# Side-chain edits in a minibinder against peptide deformylase

The target was peptide deformylase from Pseudomonadota: MERMCLGLALYLLGSTTSMAMDIVTIEQPEYRKVLKSKAQEVQFPLSQEDKKLIAAMKTKLHGLGGVGLAAPQVNCAKRIIAIYIPEESTLLRDNVNKFYPMHIMINPSYEPIAGSEMRQDFEGCYSVSSKSGKVPRYEQITVSYYDESGRFHQQIEEGFYARVLQHEIDHLNGFLILDRLTPDCIQGSVEEMMALRRESLPPEKRALFDQVIARKAKK

The starting binder was: MDEEFMRNLLNFGGHGFLTLEELKEILEDMLRRGIADSPAFRRIARRVIRALERRIREERRARR

The two are predicted to dock like this:
Amino acid sequence: MERMCLGLALYLLGSTTSMAMDIVTIEQPEYRKVLKSKAQEVQFPLSQEDKKLIAAMKTKLHGLGGVGLAAPQVNCAKRIIAIYIPEESTLLRDNVNKFYPMHIMINPSYEPIAGSEMRQDFEGCYSVSSKSGKVPRYEQITVSYYDESGRFHQQIEEGFYARVLQHEIDHLNGFLILDRLTPDCIQGSVEEMMALRRESLPPEKRALFDQVIARKAKK
Amino acid sequence: MDEEFMRNLLNFGGHGFLTLEELKEILEDMLRRGIADSPAFRRIARRVIRALERRIREERRARR
């Protein structure tokens, strides 16, 4: 029996003046279940609801200006993620090896490559408003997934893309950055981590960081 | 400063709440003023500017 996810249903109704496809957070008790539970596998061929959810997720990620989004973050308990690694990712990240246009992964999973090192680096999460930090992730993983046409893919990924994939796939298994940050990890408020990230940048990237902040403040 | 902007800036892999045009303007200004004077950063900035120009054209064409 197929259920329409509540996030998509509210978005499609369009009649509520406040309900674009909203991000849900762990600080909202009513959304803990969808964020902390294993999401449901998607069946092929994709239903019309699946296609509408995918389109809405692409639109939402584009509007956020981010690099990844998982369906549980929009209150949909389905194993779907959207990823976007554009050229500008290289401006403030040093481990971007390849660019990826907006794309969807369905029923994805990952496993670390044997012997892969873990690297800690800054991550924030739209669904965790109170905390961020330097999150340990595997540098290299094997990722398995289905694309929108139902074709299976399996490949080794590394660097920033692998970090984003681990973050988004973790959402499908009920894991947040809160679950990966151990007590000895650098962590704190989003504001504190933003300040630390700025200080960690080389001068030219720090200058860019400051120009972006100044431009936003003028708007 | 709103929380979404701060999270995007913390993760900065896209343009956040800046338009493609605004990000392009920042990069062009930095290159013109010599603010980011390393050869590696200049190479990256120029590559990103070209990609932004392509995407801006595509967005304008789609709106027509």
């Amino acid at each position: 029996m197929e259920r329409m996810c509540l996030g998509l249903a509210l978005y499609l109704l369009g009649s509520t003046t406040s309900m674009a496809m909203d991000i849900v957070t762990i600080e909202q008790p009513e959304y803990r279940k969808v964020l902390k539970s294993k999401a449901q596998e998607v069946q092929f061929p994709l239903s019309q609801e699946d296609k509408k959810l995918i389109a809405a997720m692409k639109t939402k990620l584009h509007g956020l200006g981010g690099v990844g989004l998982a369906a549980p973050q929009v209150n949909c308990a389905k194993r779907i993620i959207a990823i976007y690694i554009p050229e500008e990712s290289t401006l403030l990240r040093d481990n971007v090896n390849k660019f990826y246009p907006m794309h969807i992964m369905i029923n994805p999973s990952y496993e670390p490559i044997a012997g892969s090192e873990m690297r800690q680096d800054f991550e924030g999460c739209y669904s965790v408003s109170s905390k961020s930090g330097k999150v340990p992730r595997y540098e290299q993983i094997t990722v398995s997934y289905y694309d929108e046409s139902g074709r299976f893919h399996q490949q080794i990924e590394e660097g920033f893309y692998a970090r984003v994939l681990q973050h988004e796939i973790d959402h499908l298994n009920g894991f947040l950055i809160l679950d990966r940050l151990t007590p000895d990890c650098i962590q704190g408020s989003v504001e504190e981590m933003m300040a630390l990230r700025r200080e960690s940048l080389p001068p030219e990237k720090r200058a860019l960081f400051d120009q972006v902040i100044a431009r936003k403040a003028k708007k | 400063m709103d929380e979404e902007f701060m999270r995007n800036l913390l993760n900065f892999g896209g343009h956040g709440f800046l338009t493609l045009e605004e990000l392009k303007e920042i990069l062009e200004d930095m290159l013109r003023r010599g603010i980011a004077d390393s050869p590696a950063f200049r190479r990256i900035a120029r590559r990103v500017i070209r990609a932004l120009e392509r995407r801006i054209r595509e967005e304008r064409r789609a709106r027509r």

All structures here, and every gain, loss or lack of change, were computed rather than measured.

1. The first mutant changed F to Y at position 5 and L to Q at 10 (helix 1), and V to N at 48 (helix 3). On the target, F5 had touched V212, I213 and K216; L10 had touched F122, M193 and R197; and V48 had touched E87, E88 and L91. The modelled interaction got weaker, so the starting design remained the baseline. Y5 had no stable contact, Q10 only grazed target G124, and N48 kept just L91. Added polarity probably cost packing, though no edit was isolated.

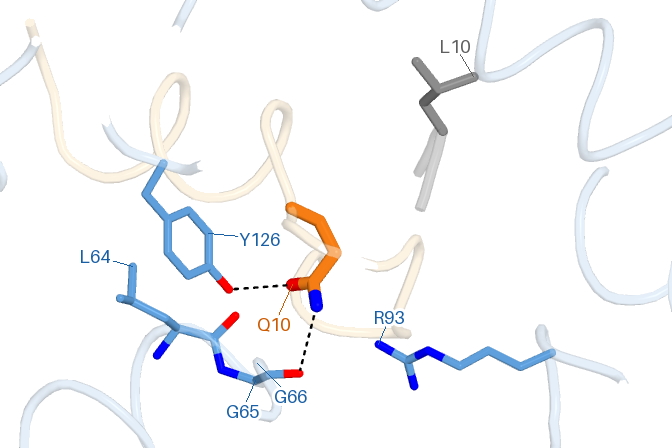
L to Q at position 10 near target L64, R93 and Y126, with the old binder overlaid on the new pose (old side chain gray, new orange, target blue). The close-ups each come from a single predicted structure, whose polar contacts are dashed; the text follows the consensus of the predictions, so the two can differ.

2. In helix 3, I became Q at position 44, where it had rested on target T90. The edit was predicted to be tolerated, with little change, and was not kept. Q44 hydrogen-bonded to target T90 and K205 and packed against L91. The new bonds may merely have repaid the cost of removing water from an amide.

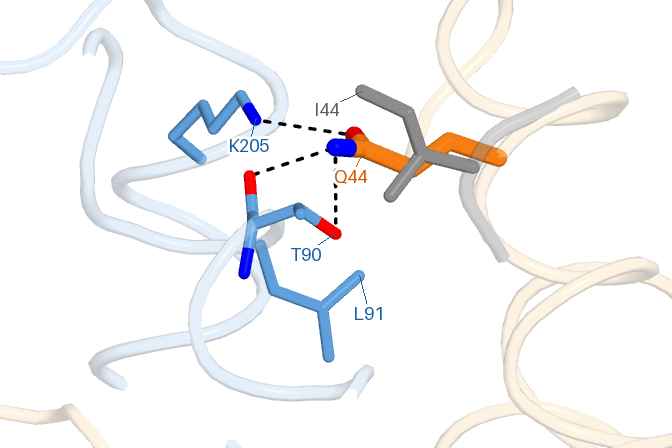
I to Q at position 44, with target T90, L91 and K205.

3. This mutant combined F to Y at loop position 17 with L to F at 27 in helix 2. F17 had brushed target K216 and K219, while L27 lay against L91. It underperformed in silico and was dropped. Y17 packed on target K216 and F27 reached L208 as well as L91, but binder R54 lost its salt bridge to target E87. The added bulk may have displaced helix 3.

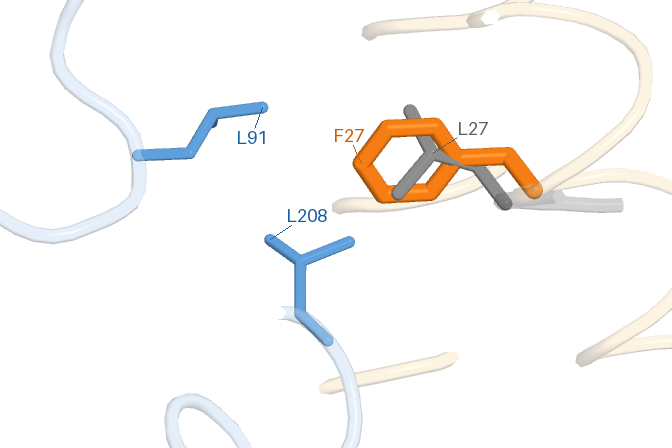
L to F at position 27, with target L91 and L208.

4. H became K at loop position 15, and E became Q at 22 in helix 2. H15 had skimmed target G65 and E88; E22 had touched R215 and formed a salt bridge with K219. The computed effect was about neutral, and the baseline stood. K15 remained peripheral, while Q22 kept target R215 but lost the bridge, suggesting that this charge pair contributed little.

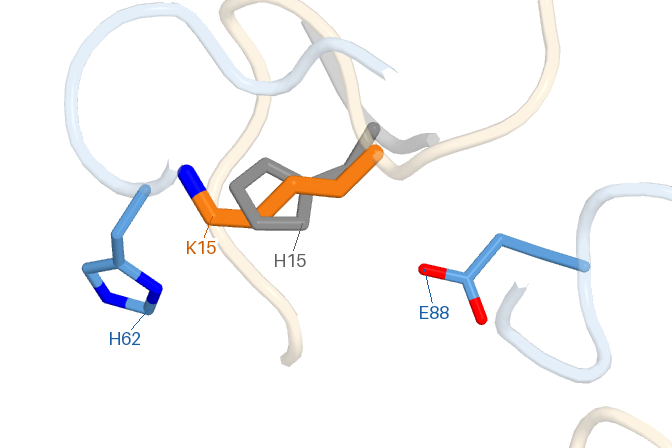
H to K at position 15, with target H62 and E88.

5. The edits were R to H at position 7 in helix 1 and, in the loops, H to L at 15 and S to V at 38. R7 had contacted target S129 and V190, whereas H15 only grazed G65 and E88, and S38 grazed E204. The mutant was predicted to bind more tightly and became the baseline. H7 lay against target C125, Y126 and V190, V38 packed on E204, and L15 brushed E88. A compact ring may suit the C125 loop better than a long, charged arginine, although the credit could not be divided.

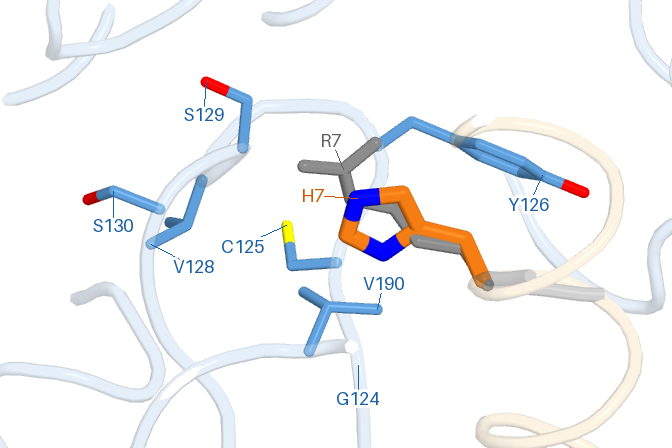
R to H at position 7, with target C125, Y126, S129 and V190.

6. L became A at position 20 in helix 2, and A became G at loop position 36. L20 had no lasting target contact, and A36 had rested on target E204. The pair was computed to be favorable, and both edits were carried forward. A20 stayed off the interface and G36 scarcely reached target E204, while binder F12 gained E123, R163 and V164. The benefit was probably indirect, perhaps from glycine letting the helices settle differently.

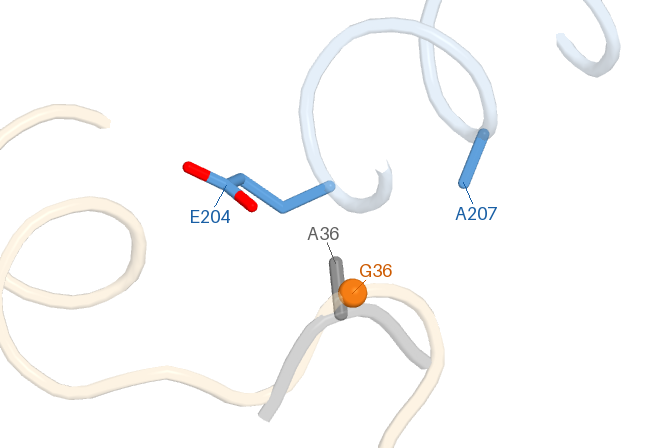
A to G at position 36, with target E204 and A207.

7. Next came L to D at loop position 18, L to Y at 23 in helix 2, and R to H at 55 in helix 3. L18 had packed on target V212 and K216, L23 on E88 and L91, and R55 had paired with E88. The modelled interaction got much weaker, and the edits were discarded. D18 left its patch, Y23 shifted to target V212, and H55 lost the salt bridge. Disrupting both leucine sites and a charge pair plausibly explained the drop.

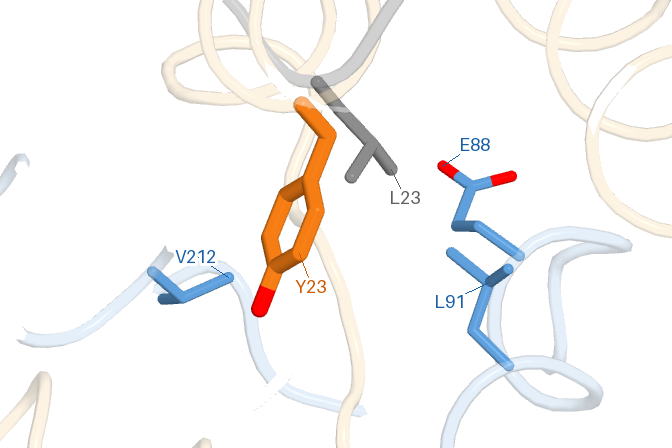
L to Y at position 23, with target E88, L91 and V212.

8. A single edit changed G to N at loop position 36, which had only just reached target E204. It was computed to be unfavorable, so glycine stayed. N36 hydrogen-bonded to the backbone of target P203 and packed on E204 and A207, but binder F12 lost E123 and R163. This loop may have needed smallness or flexibility more than extra contacts.

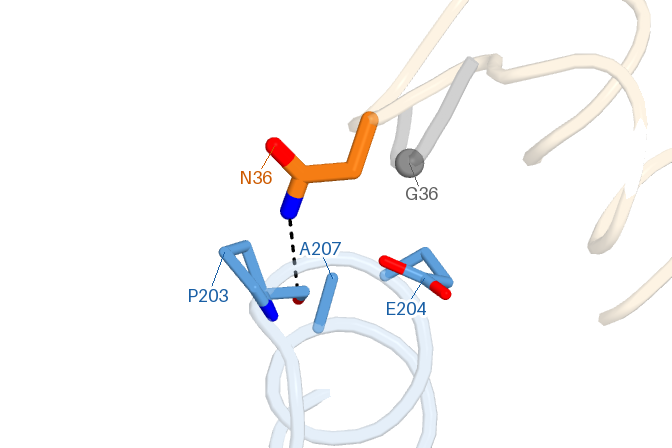
G to N at position 36, with target P203, E204 and A207.

9. F became I at position 5 in helix 1, and L became I at 52 in helix 3. In the baseline, F5 lay on target L64 and L52 brushed E88. Predicted to bind more weakly, this mutant was set aside. I5 touched target K216 instead, and I52 had no consistent contact. Isoleucine branches near the backbone and may have suited these helices less well, but neither edit was tested alone.

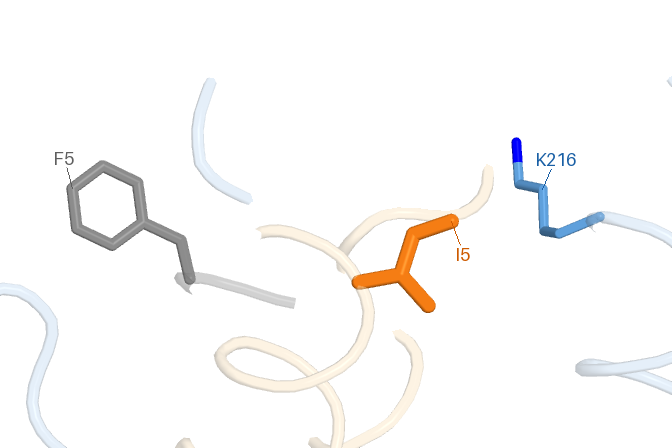
F to I at position 5 near target K216, with the old binder overlaid on the new pose.

10. The edits were G to Q at loop position 13, E to D at 22 in helix 2, and V to F at 48 in helix 3. G13 had grazed target L92, R93 and R197, E22 had paired with K219, and V48 had packed on E87, E88 and L91. The combination was predicted to be strongly damaging and was rejected. Q13 skimmed target L92, D22 bridged to R215 and K219, and F48 kept valine's partners. Binder G16 lost its backbone hydrogen bond to target G65, so replacing the flexible G13 may have strained the loop.

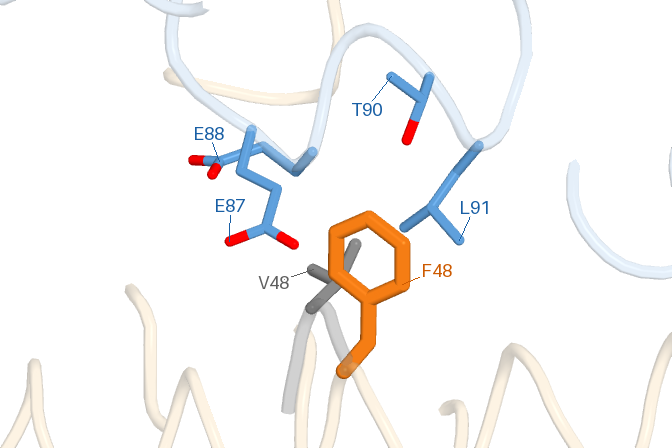
V to F at position 48, with target E87, E88 and L91.

11. In helix 2, E became M at position 22, where it had formed a salt bridge with target K219. The mutant underperformed in silico, leaving the baseline unchanged. M22 packed on target R215 without the bridge. Since the earlier Q22 mutant had lost that bridge at little cost, the likelier problem was a nonpolar side chain among charged neighbors.

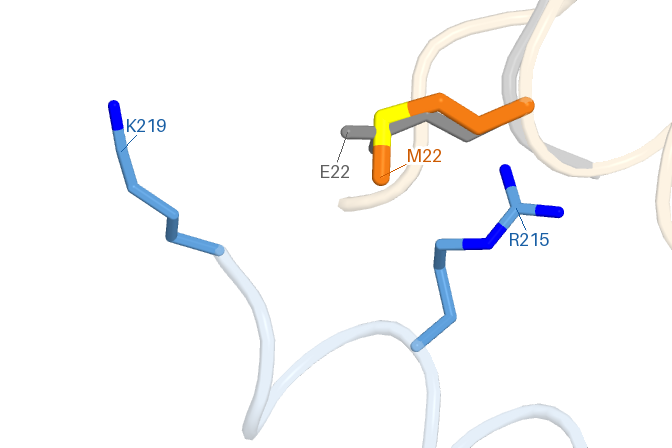
E to M at position 22, with target R215 and K219.

12. L became H at position 23 in helix 2, a site that had packed on target E88 and L91. This mutant was predicted to bind far more weakly, and leucine was retained. H23 kept target E88 but lost L91, as Y23 had. A polar ring apparently could not replace the nonpolar fit between the leucines.

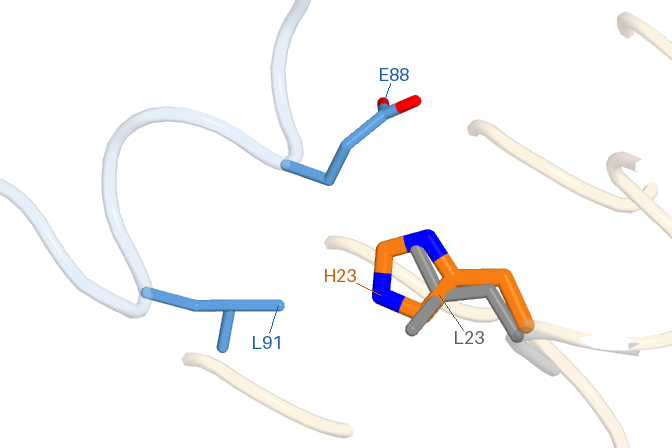
L to H at position 23, with target E88 and L91.

13. At the end of helix 1, F became D at position 12. F12 had packed on target E123, F160, R163, V164 and H167, with a backbone hydrogen bond to R93. The edit was predicted to be advantageous and entered the baseline. D12 touched only target V67, while binder M1 gained M194, D2 a salt bridge to K216, and E4 a contact with L64. The local contacts did not explain the gain; removing the ring may have let helix 1 seat better.

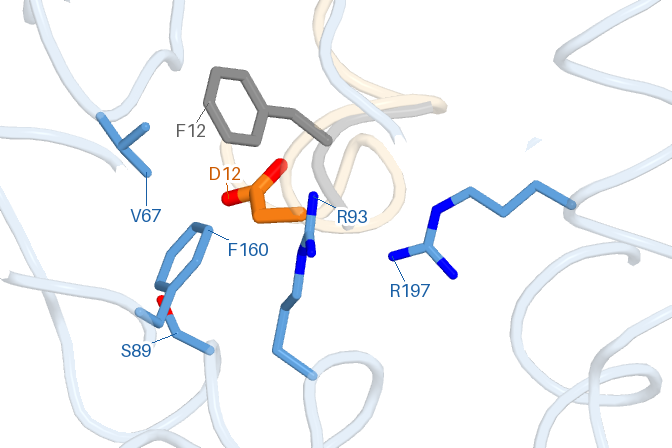
F to D at position 12 near target V67, R93 and F160, with the old binder overlaid on the new pose.

14. R became G at position 33 in helix 2, and L became I at 52 in helix 3. R33 had no persistent target contact, and L52 grazed target E88. The pair was computed to be highly unfavorable and was not adopted. Contacts at both sites were unchanged, leaving the loss unexplained. Glycine may have destabilized its helix, though I52 had also appeared in an earlier unfavorable mutant.

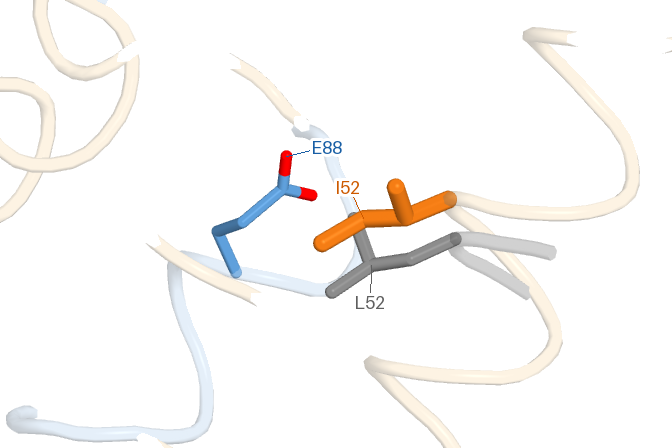
L to I at position 52, with target E88.

15. This mutant changed E to N at position 3 in helix 1, G to N at loop position 16, and A to Y at 51 in helix 3. E3 and G16 had brushed target S129 and G65, respectively, and A51 had rested on E87. The modelled interaction became much weaker, and the baseline held. N3 stayed marginal, N16 hydrogen-bonded to the backbone of target G66, and Y51 to E88. However, binder N8 lost its bond to target G65 and D12 left V67, suggesting that larger side chains disturbed the fit.

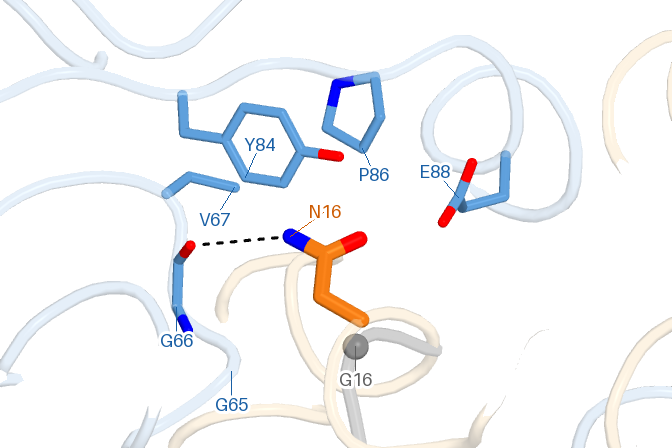
G to N at position 16, with target G65, G66 and P86.

16. H at position 7 and N at 11, both in helix 1, became A, and F became W at 41 in helix 3. H7 and N11 had hydrogen-bonded to the backbone of target C125 and G124, respectively, and F41 had packed on E204 and K205. The mutant underperformed badly in silico and was discarded. The alanines made only glancing contacts, while W41 traded target K205 for A207. The lost bonds were a likely cause, since alanine's methyl group cannot hydrogen-bond.

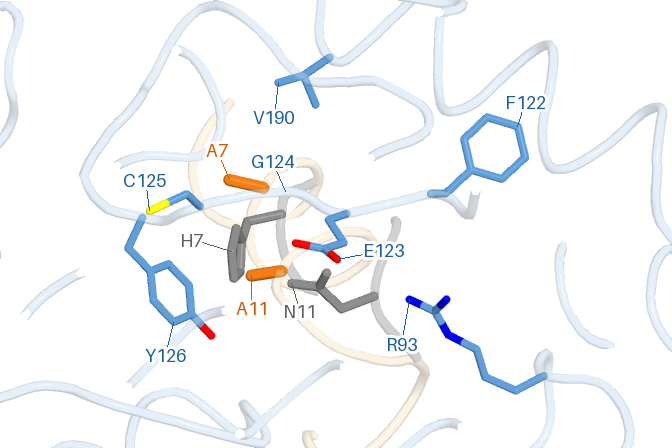
H to A at position 7 and N to A at 11, with target G124, C125 and Y126.

17. In helix 1, F at position 5 and L at 10 both became Y. F5 had packed on target V212, I213 and K216, and L10 on a patch including F122, V190, M193, M194 and R197. Binding was predicted to weaken, so neither edit was kept. Y5 retained only target K216, and Y10 gained S132 but lost packing on V190 and R197. Hydroxyl-bearing rings probably fitted these largely nonpolar surfaces poorly.

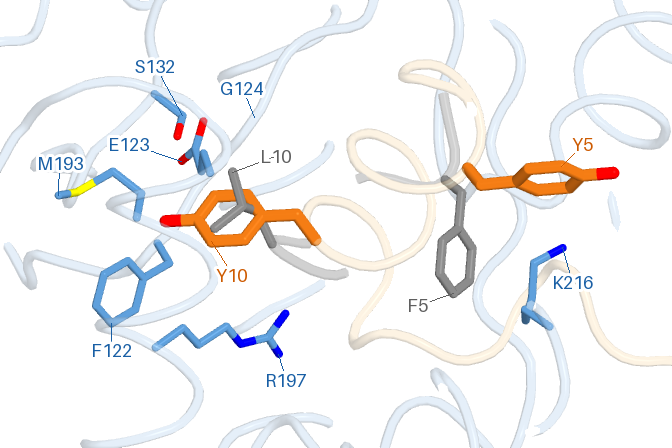
L to Y at position 10 and F to Y at 5, with target F122, M193, R197 and K216.

The best design was mutant 13, which also carried the edits of mutants 5 and 6. It far outperformed the start in silico, with a confidently predicted interface: MDEEFMHNLLNDGGLGFLTAEELKEILEDMLRRGIGDVPAFRRIARRVIRALERRIREERRARR

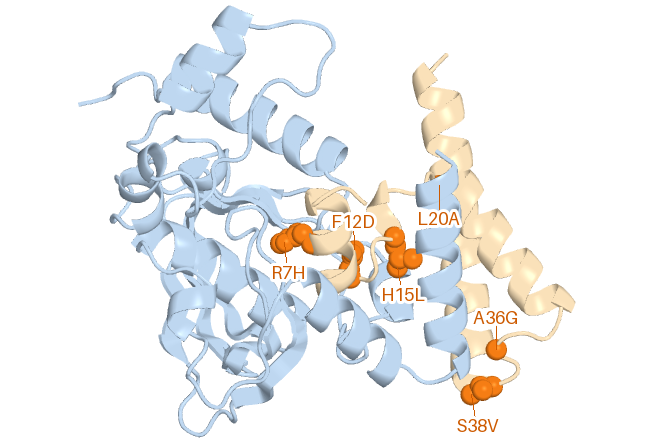
The final complex, with the target pale blue, the binder pale orange and side chains that differ from the start as orange spheres.

For this target, the predictions favored a nonpolar face with backbone hydrogen bonds beside it. Binder F5, L9 and L10 covered the target surfaces around I213, M194 and F122, while L23, L27 and V48 gathered around target L91; leucine at 23 had the clearest support. Binder H7, N8 and N11 supplied polar groups for the target backbone at C125, L64–G65 and G124. Acidic side chains at binder positions 22 and 25 matched target K219 and R215, and arginines at 54 and 55 matched E87 and E88, though the bridge at 22 seemed dispensable.

The predictions also favored aspartate over phenylalanine at binder position 12, and glycine over asparagine at 36. They argued against histidine at 23 and methionine at 22 and, less certainly because the edits came in groups, against replacing F5, L10 or the loop glycines at 13 and 16, or putting glycine into helix 2.